# Designing a minibinder against a PadR family regulator

The target was a PadR family transcriptional regulator from Erysipelotrichales.

Target sequence: MIVNDRFFKFEMLILAILSQHDASSEELLASLQSQNILNIKEGQLLTSLYFFLESHLISKYDMYDDIYYHIEKSGLVRLDTLKRQYQQTTEAIEVILNHEK

Starting binder sequence: SNRREFVELYDEFLDLADEEDPDSEKLTRVYREVRRAMAKIPAENPNVDPIIAKMYFAVERLYRFLMEEFRAERRRRAGQ

Predicted complex (target, then binder):
């Protein structure tokens, strides 16, 4: 099983986009790169999509001579878990940063 | 050892797959080397290591997935 560290940072954002609409790998890459949020590389995106497929978080289908990805129910559950973990981490950081000496 | 050779090629394949601009020709060359290394392991040890088998099948599935994406990319370029 491939290491999760790089996988964690992109996982939430990719699943979030797919929760809004189905997309091709090209559309996903463009969306993520347009934000300048992450320096995501094509290989990192494709390997992430592969693991989402293998984990049954997403499915794929052919349309318009391209491959499109669709988030499944398990992917939505995973996305919700990732959002909660992100919120918890952010809250903990704020507590630490805002504590008086 | 044949097991060590396989693991080194497995790691090389994953590194190539994770590049900024993955190269289908390089991936295919290394994938062929992974297949050759895998074939040597059963001949050396008839009790194939389950971990090695899982690694091999993961590489095979990843390779097929990537080739499908590269074919789709070629179709997009040809349609432009």

All structures, and every judgment of whether a mutation raised, lowered or preserved binding, came from computation rather than measurement.

## 1. Glu20 to Gly and Asp21 to Gly

The modeled complex suggested that mutating Glu20 and Asp21 to Gly left binding about unchanged, and the starting design stayed. Glu20, at the end of the binder's first helix, gave up its packing against target Lys41, while loop residue Asp21 took a negative charge away from target Glu42. Relief of that repulsion may have offset the lost packing.

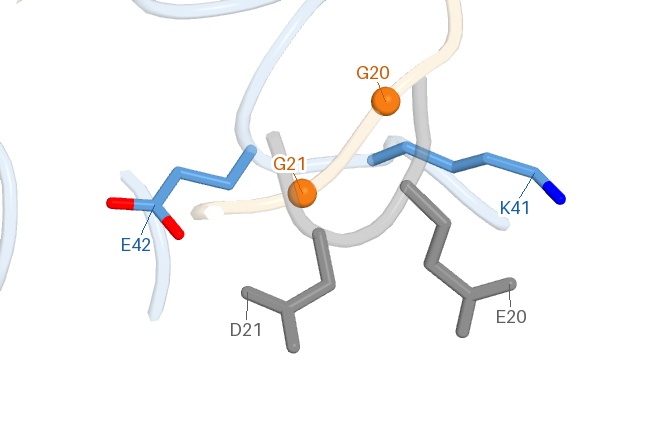
Glu20 to Gly and Asp21 to Gly beside target Lys41 and Glu42, with old side chains gray, new ones orange and target residues blue. Here and below, any dashes link polar atoms that lie close in one sampled model; the description keeps to bonds found in a majority of the models.

## 2. Ser24 to Leu and Phe57 to His

Given Ser24 to Leu and Phe57 to His, predicted binding dropped, and the pair was discarded. Neither position, one in a loop and one in helix 3, steadily touched the target before or after, so the contacts did not explain the loss.

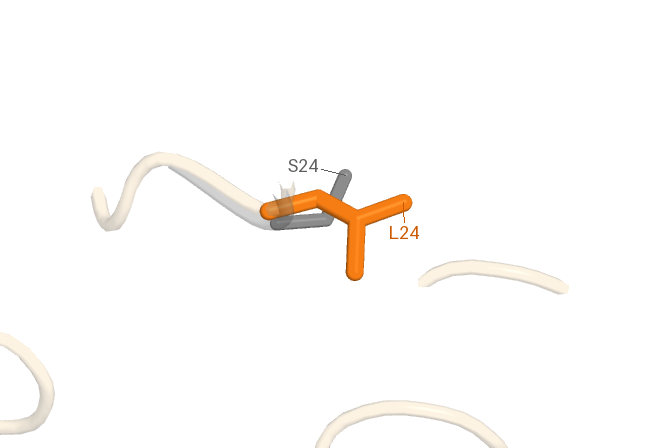
Ser24 to Leu, with no target residue close enough to draw.

## 3. Asp18 to Glu and Ala58 to Asp

With Asp18 to Glu and Ala58 to Asp, the prediction was that binding would improve, and both were carried forward. In helix 1, Glu18 kept the salt bridge to target Arg6 but shed the aspartate's contacts with target Gln44 and Thr47. In helix 3, position 58 kept its backbone hydrogen bond to target Tyr50. The longer glutamate may have met the arginine more comfortably, but neither mutation could be credited alone.

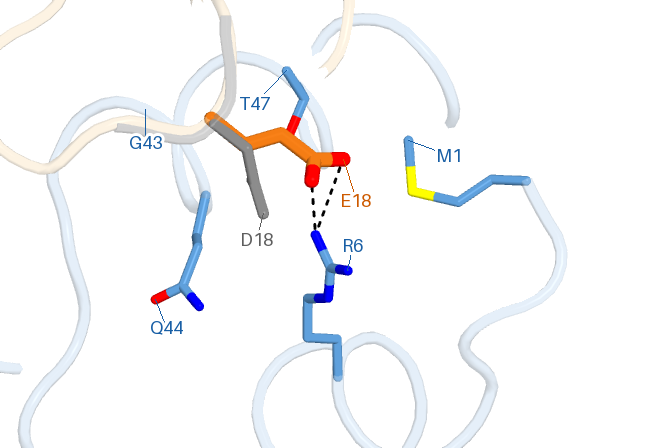
Asp18 to Glu near target Arg6, Gln44 and Thr47.

## 4. Glu18 to Trp and Arg61 to Asn

Relative to the best design so far, Glu18 to Trp with Arg61 to Asn seemed to disfavor the modeled complex and was dropped. Trp18 packed against target Arg6, Phe7 and Thr47 but could not form a salt bridge. Asn61, in helix 3, still touched target Tyr50 but lost the arginine's pairing with target Glu54. Binder Lys54 took over that partner, apparently without making up the loss.

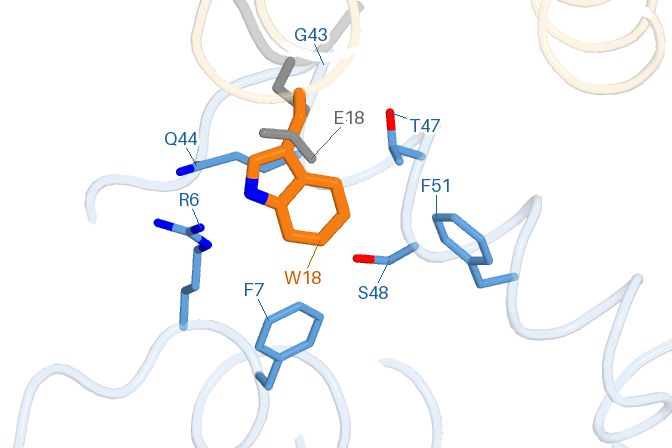
Glu18 to Trp among target Arg6, Phe7 and Thr47.

## 5. Glu68 to Val and Arg76 to Met

The model suggested that Glu68 to Val with Arg76 to Met loosened binding greatly, so neither was kept. Late in helix 3, Glu68 had formed a salt bridge with target Lys60, and Arg76 with target Glu26 and Asp66. Neither hydrophobic replacement held a steady contact, and binder Arg75 lost its hydrogen bond to the backbone of target Asp65. This charged patch probably needed complementary charges.

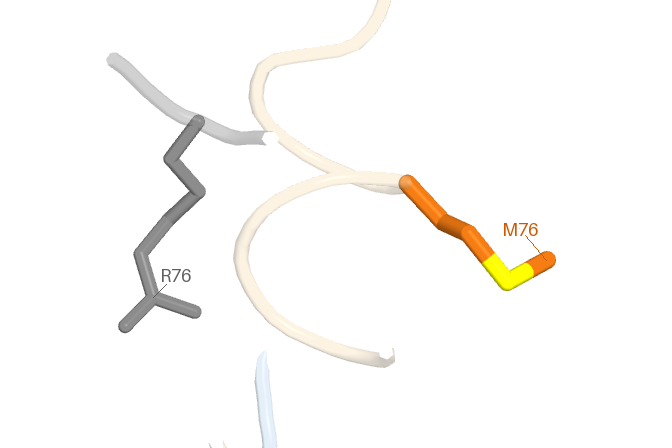
Arg76 to Met, with the old binder laid onto the new pose and no target residue close enough to draw.

## 6. Asp58 to Ser and Glu69 to Phe

Given Asp58 to Ser and Glu69 to Phe, computed binding fell steeply, and both were set aside. Ser58 only grazed the target. Glu69, in helix 3, had hydrogen-bonded to the target's Ser25 and Tyr69, whereas phenylalanine kept only the packing against target Leu46. Binder Phe65 also lost part of its packing, suggesting that the new ring both left hydroxyls unpartnered and disturbed a neighbor.

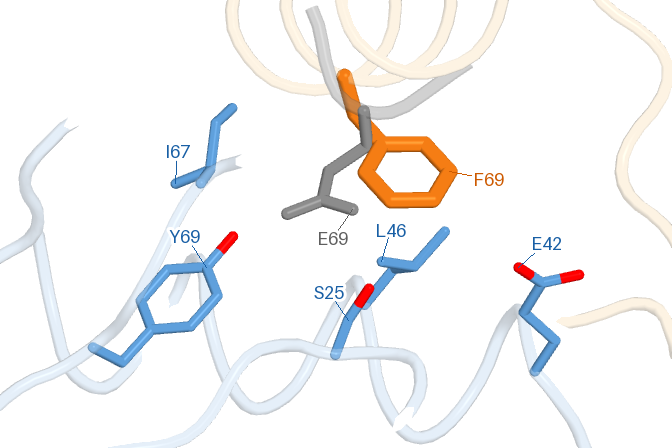
Glu69 to Phe near target Ser25, Leu46 and Tyr69.

## 7. Glu19 to Gly and Ala72 to Asn

If Glu19 became Gly and Ala72 became Asn, binding was expected to be essentially untouched, so the best design so far stood. Position 19, in helix 1, bonded to target Gly43 through its backbone, which glycine could do too. Asn72, in helix 3, rested against target Ile67 as alanine had.

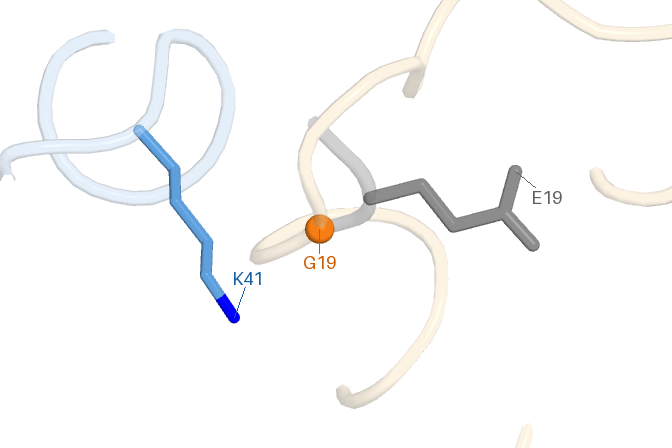
Glu19 to Gly beside target Lys41.

## 8. Glu19 to Gln and Glu69 to Asp

Against the best design so far, Glu19 to Gln with Glu69 to Asp appeared strongly unfavorable to the predicted complex and was rejected. The binder could not be placed reliably, so the new contacts were unknown. Aspartate is one carbon shorter than glutamate and may have failed to span target Ser25 and Tyr69, although Gln19 could also have contributed.

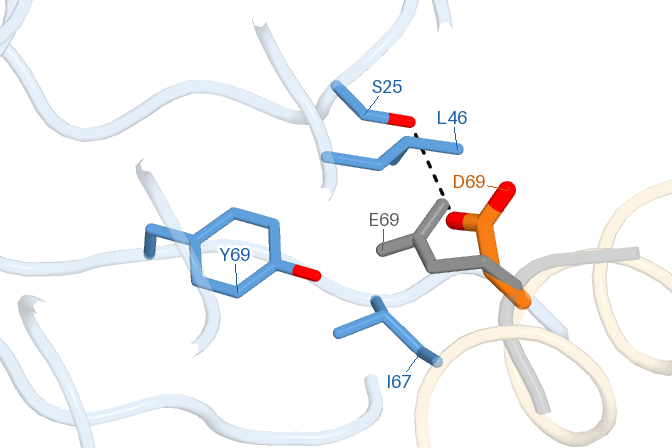
Glu69 to Asp in an uncertain pose near target Ser25, Leu46 and Tyr69.

## 9. Glu18 to Leu and Asp58 to Asn

The modeled complex indicated that Glu18 to Leu with Asp58 to Asn weakened binding, and the pair was not retained. Leu18 exchanged the salt bridge for packing against target Arg6, Gln44 and Thr47, while Asn58 preserved the backbone bond to target Tyr50. As with tryptophan, hydrophobic contact at position 18 seemed a poor substitute for a polar side chain.

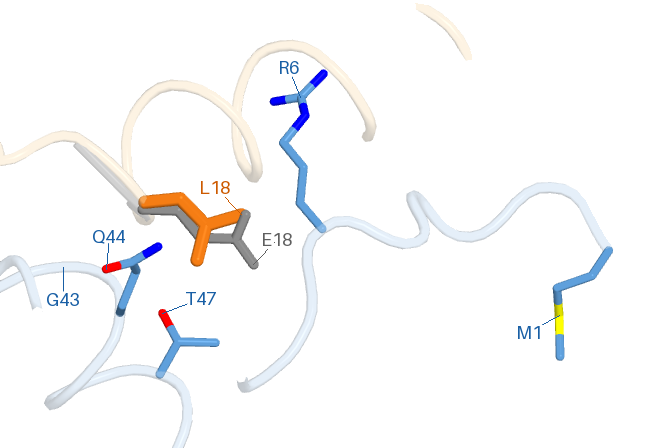
Glu18 to Leu near target Arg6, Gln44 and Thr47.

## 10. Ala72 to Ile and Arg75 to Asn

With Ala72 to Ile and Arg75 to Asn, predicted binding declined, and neither went forward. Ile72 touched target Asp66 as well as Ile67, but the short Asn75 lost the hydrogen bond to the backbone of target Asp65. The salt bridge from binder Glu68 to target Lys60 also disappeared. The added packing probably could not repay these polar losses.

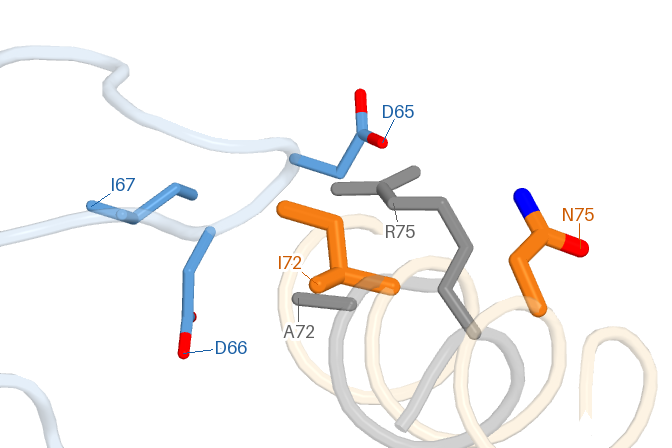
Ala72 to Ile and Arg75 to Asn beside target Asp65, Asp66 and Ile67.

## 11. Leu62 to Phe and Glu69 to Asp

Were Leu62 changed to Phe and Glu69 to Asp, the model predicted badly compromised binding, so both were dropped. Phe62, in helix 3, added target Thr47 to the leucine's contact with Tyr50. Asp69 still bonded to target Ser25, but missed target Tyr69 and lay near the like charge of target Glu42. Every replacement of Glu69 had accompanied a large predicted loss, suggesting that both its length and its carboxylate mattered.

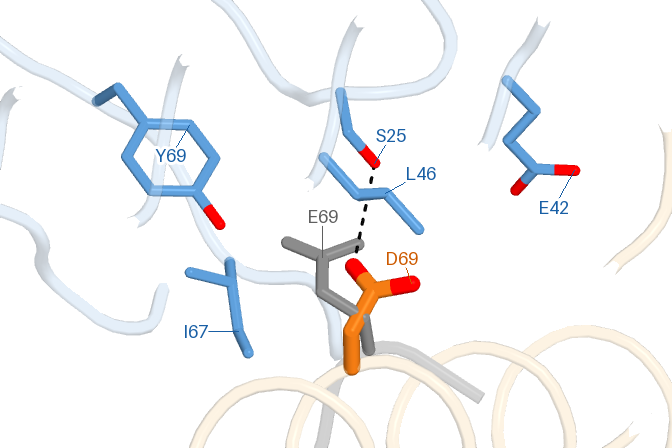
Glu69 to Asp among target Ser25, Glu42, Leu46 and Tyr69.

## 12. Glu18 to Gln and Phe65 to Leu

Compared with the best design so far, Glu18 to Gln with Phe65 to Leu seemed to leave predicted complex formation unaffected, and neither was adopted. Gln18 traded the salt bridge for packing against target Phe7 and Thr47, so a charge there was apparently not indispensable. Phe65, in the middle of helix 3, had nestled among target Leu46, Leu49, Tyr50, Leu53 and Tyr69. Leucine kept Tyr50 and Leu53 and added Lys60, perhaps enough hydrophobic cover for this patch.

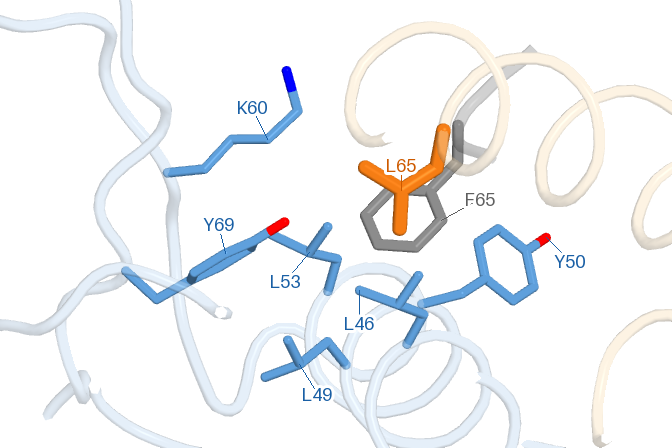
Phe65 to Leu among target Leu46, Leu49, Tyr50, Leu53, Lys60 and Tyr69.

## 13. Leu62 to Met and Phe70 to Arg

The model suggested that Leu62 to Met with Phe70 to Arg loosened binding, and the pair was discarded. Met62 kept target Tyr50 and also reached target Phe51. Phe70, in helix 3, had only brushed target Leu46, and arginine made no steady contact. These small changes did not clearly account for the result.

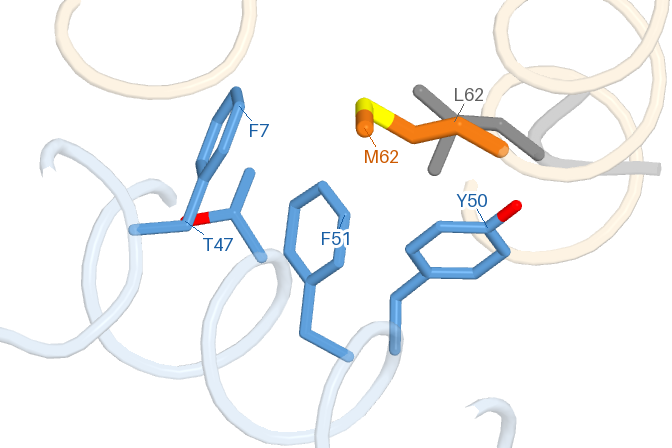
Leu62 to Met near target Tyr50 and Phe51.

## 14. Arg61 to Leu and Arg76 to Leu

Given leucine in place of both Arg61 and Arg76, expected binding dropped sharply, and the arginines stayed. Leu61 still lay against target Tyr50, and Leu76 against target Asp65 and Asp66, but the salt bridges to target Glu54, Glu26 and Asp66 were gone. Binder Arg75 again lost its hydrogen bond. Packing alone apparently could not satisfy these acidic sites.

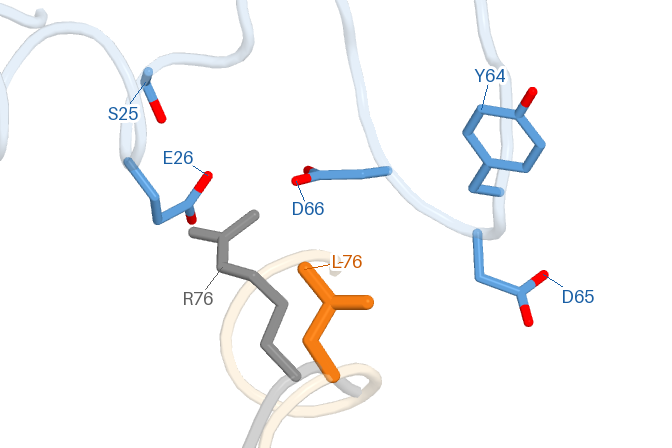
Arg76 to Leu near target Glu26, Asp65 and Asp66.

## 15. Glu19 to His and Leu62 to Thr

If Glu19 became His and Leu62 became Thr, binding was predicted to suffer heavily, so neither was kept. His19 lost the backbone bond to target Gly43 and only skimmed target Lys41, while Thr62 scarcely reached target Tyr50. The smaller, more polar threonine probably covered that ring poorly, though the two effects could not be separated.

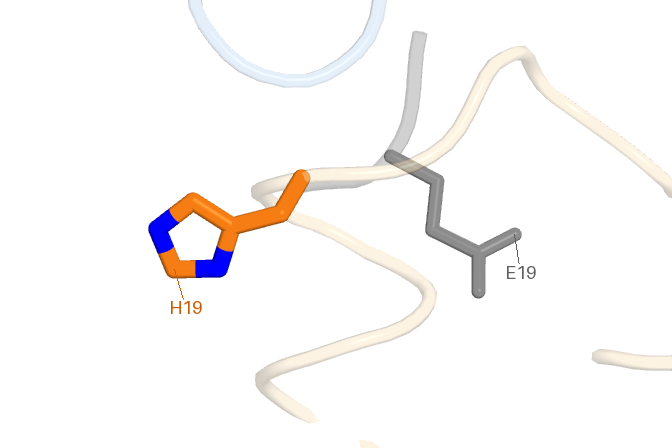
Glu19 to His, with no target residue close enough to draw.

## 16. Glu19 to Asn and Arg61 to Lys

Relative to the best design so far, Glu19 to Asn with Arg61 to Lys appeared to disfavor the computed complex and was rejected. Lys61 reproduced the arginine's contacts with target Tyr50 and Glu54. Asn19, like histidine, lost the bond to target Gly43, and binder Glu20 slipped off target Lys41. Either this rearrangement or a subtler advantage of arginine could have been responsible.

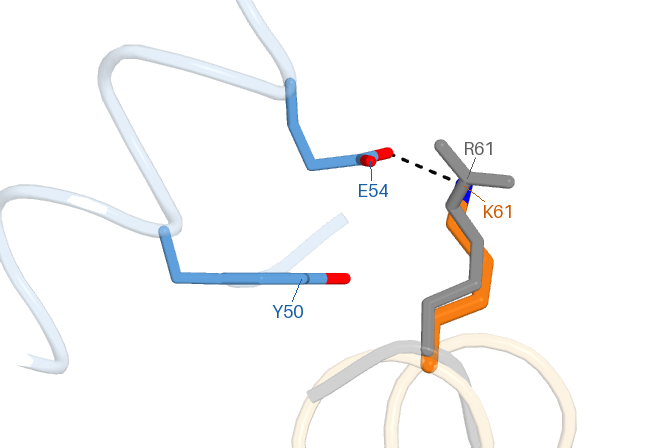
Arg61 to Lys beside target Tyr50 and Glu54.

## 17. Phe65 to Pro and Arg75 to Ala

The modeled complex suggested that Phe65 to Pro with Arg75 to Ala weakened binding severely, and both were abandoned. The binder adopted a different pose, in which neither residue steadily touched the target. Proline lacks the amide hydrogen that a helix needs, so unlike leucine it may have distorted helix 3 while also vacating the hydrophobic patch.

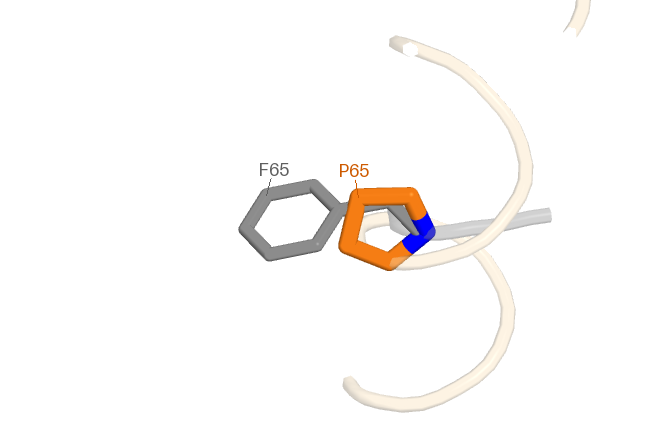
Phe65 to Pro, with the old binder laid onto the new pose and no target residue close enough to draw.

## 18. Asp21 to Gly and Ile51 to Gln

Given Asp21 to Gly and Ile51 to Gln, predicted binding rose, and both were kept. Gly21 removed the like charge beside target Glu42. Nearby, binder Glu19 exchanged its backbone bond to target Gly43 for a salt bridge with target Lys41, and binder Glu18 gained a backbone bond to target Gln44. Position 51, in helix 3, had no steady target contact before or after. A more flexible, less acidic loop may have helped, but Gly21 had brought no net gain alongside Gly20, so the credit belonged to the pair.

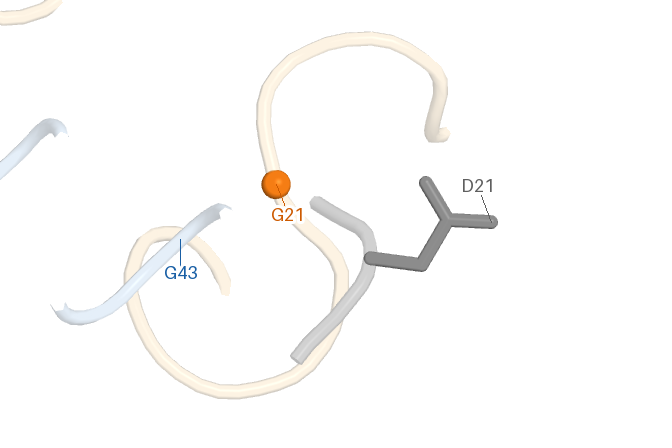
Asp21 to Gly near target Gly43, with the old binder laid onto the new pose.

## What the target wants from a binder

The best design overall carried Asp18 to Glu, Asp21 to Gly, Ile51 to Gln and Ala58 to Asp. It had a confidently modeled interface and was predicted to bind far better than the start.

Final binder sequence: SNRREFVELYDEFLDLAEEEGPDSEKLTRVYREVRRAMAKIPAENPNVDPQIAKMYFDVERLYRFLMEEFRAERRRRAGQ

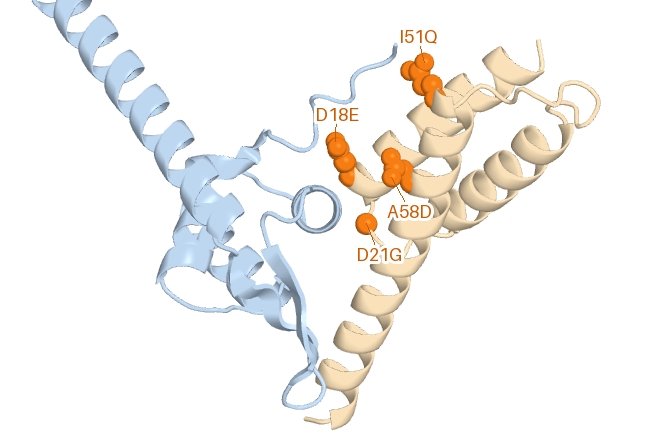
The whole final complex, with the target pale blue, the binder pale orange and side chains that differ from the start as orange spheres.

The predictions favored an intact helix 3 with a hydrophobic center. Binder Phe65, where leucine seemed tolerable, covered the patch around target Leu46, Tyr50 and Leu53, flanked by binder Leu62 and Leu66. Around this center they favored long polar side chains on the binder: Glu69 for target Ser25 and Tyr69, Arg76 for target Glu26 and Asp66, Arg61 for target Glu54, Glu68 for target Lys60, and Arg75 for the backbone of target Asp65. Along helix 1, the preferred design set Asp15 and Glu18 against target Arg6 and Glu19 against target Lys41, with glycine in the following loop.

Since mutations came in pairs, each preference remained an inference. The predictions argued against shortening Glu69 or making it aromatic, putting proline within helix 3, and trading salt bridges for hydrophobic packing, even where the new side chain touched more of the target.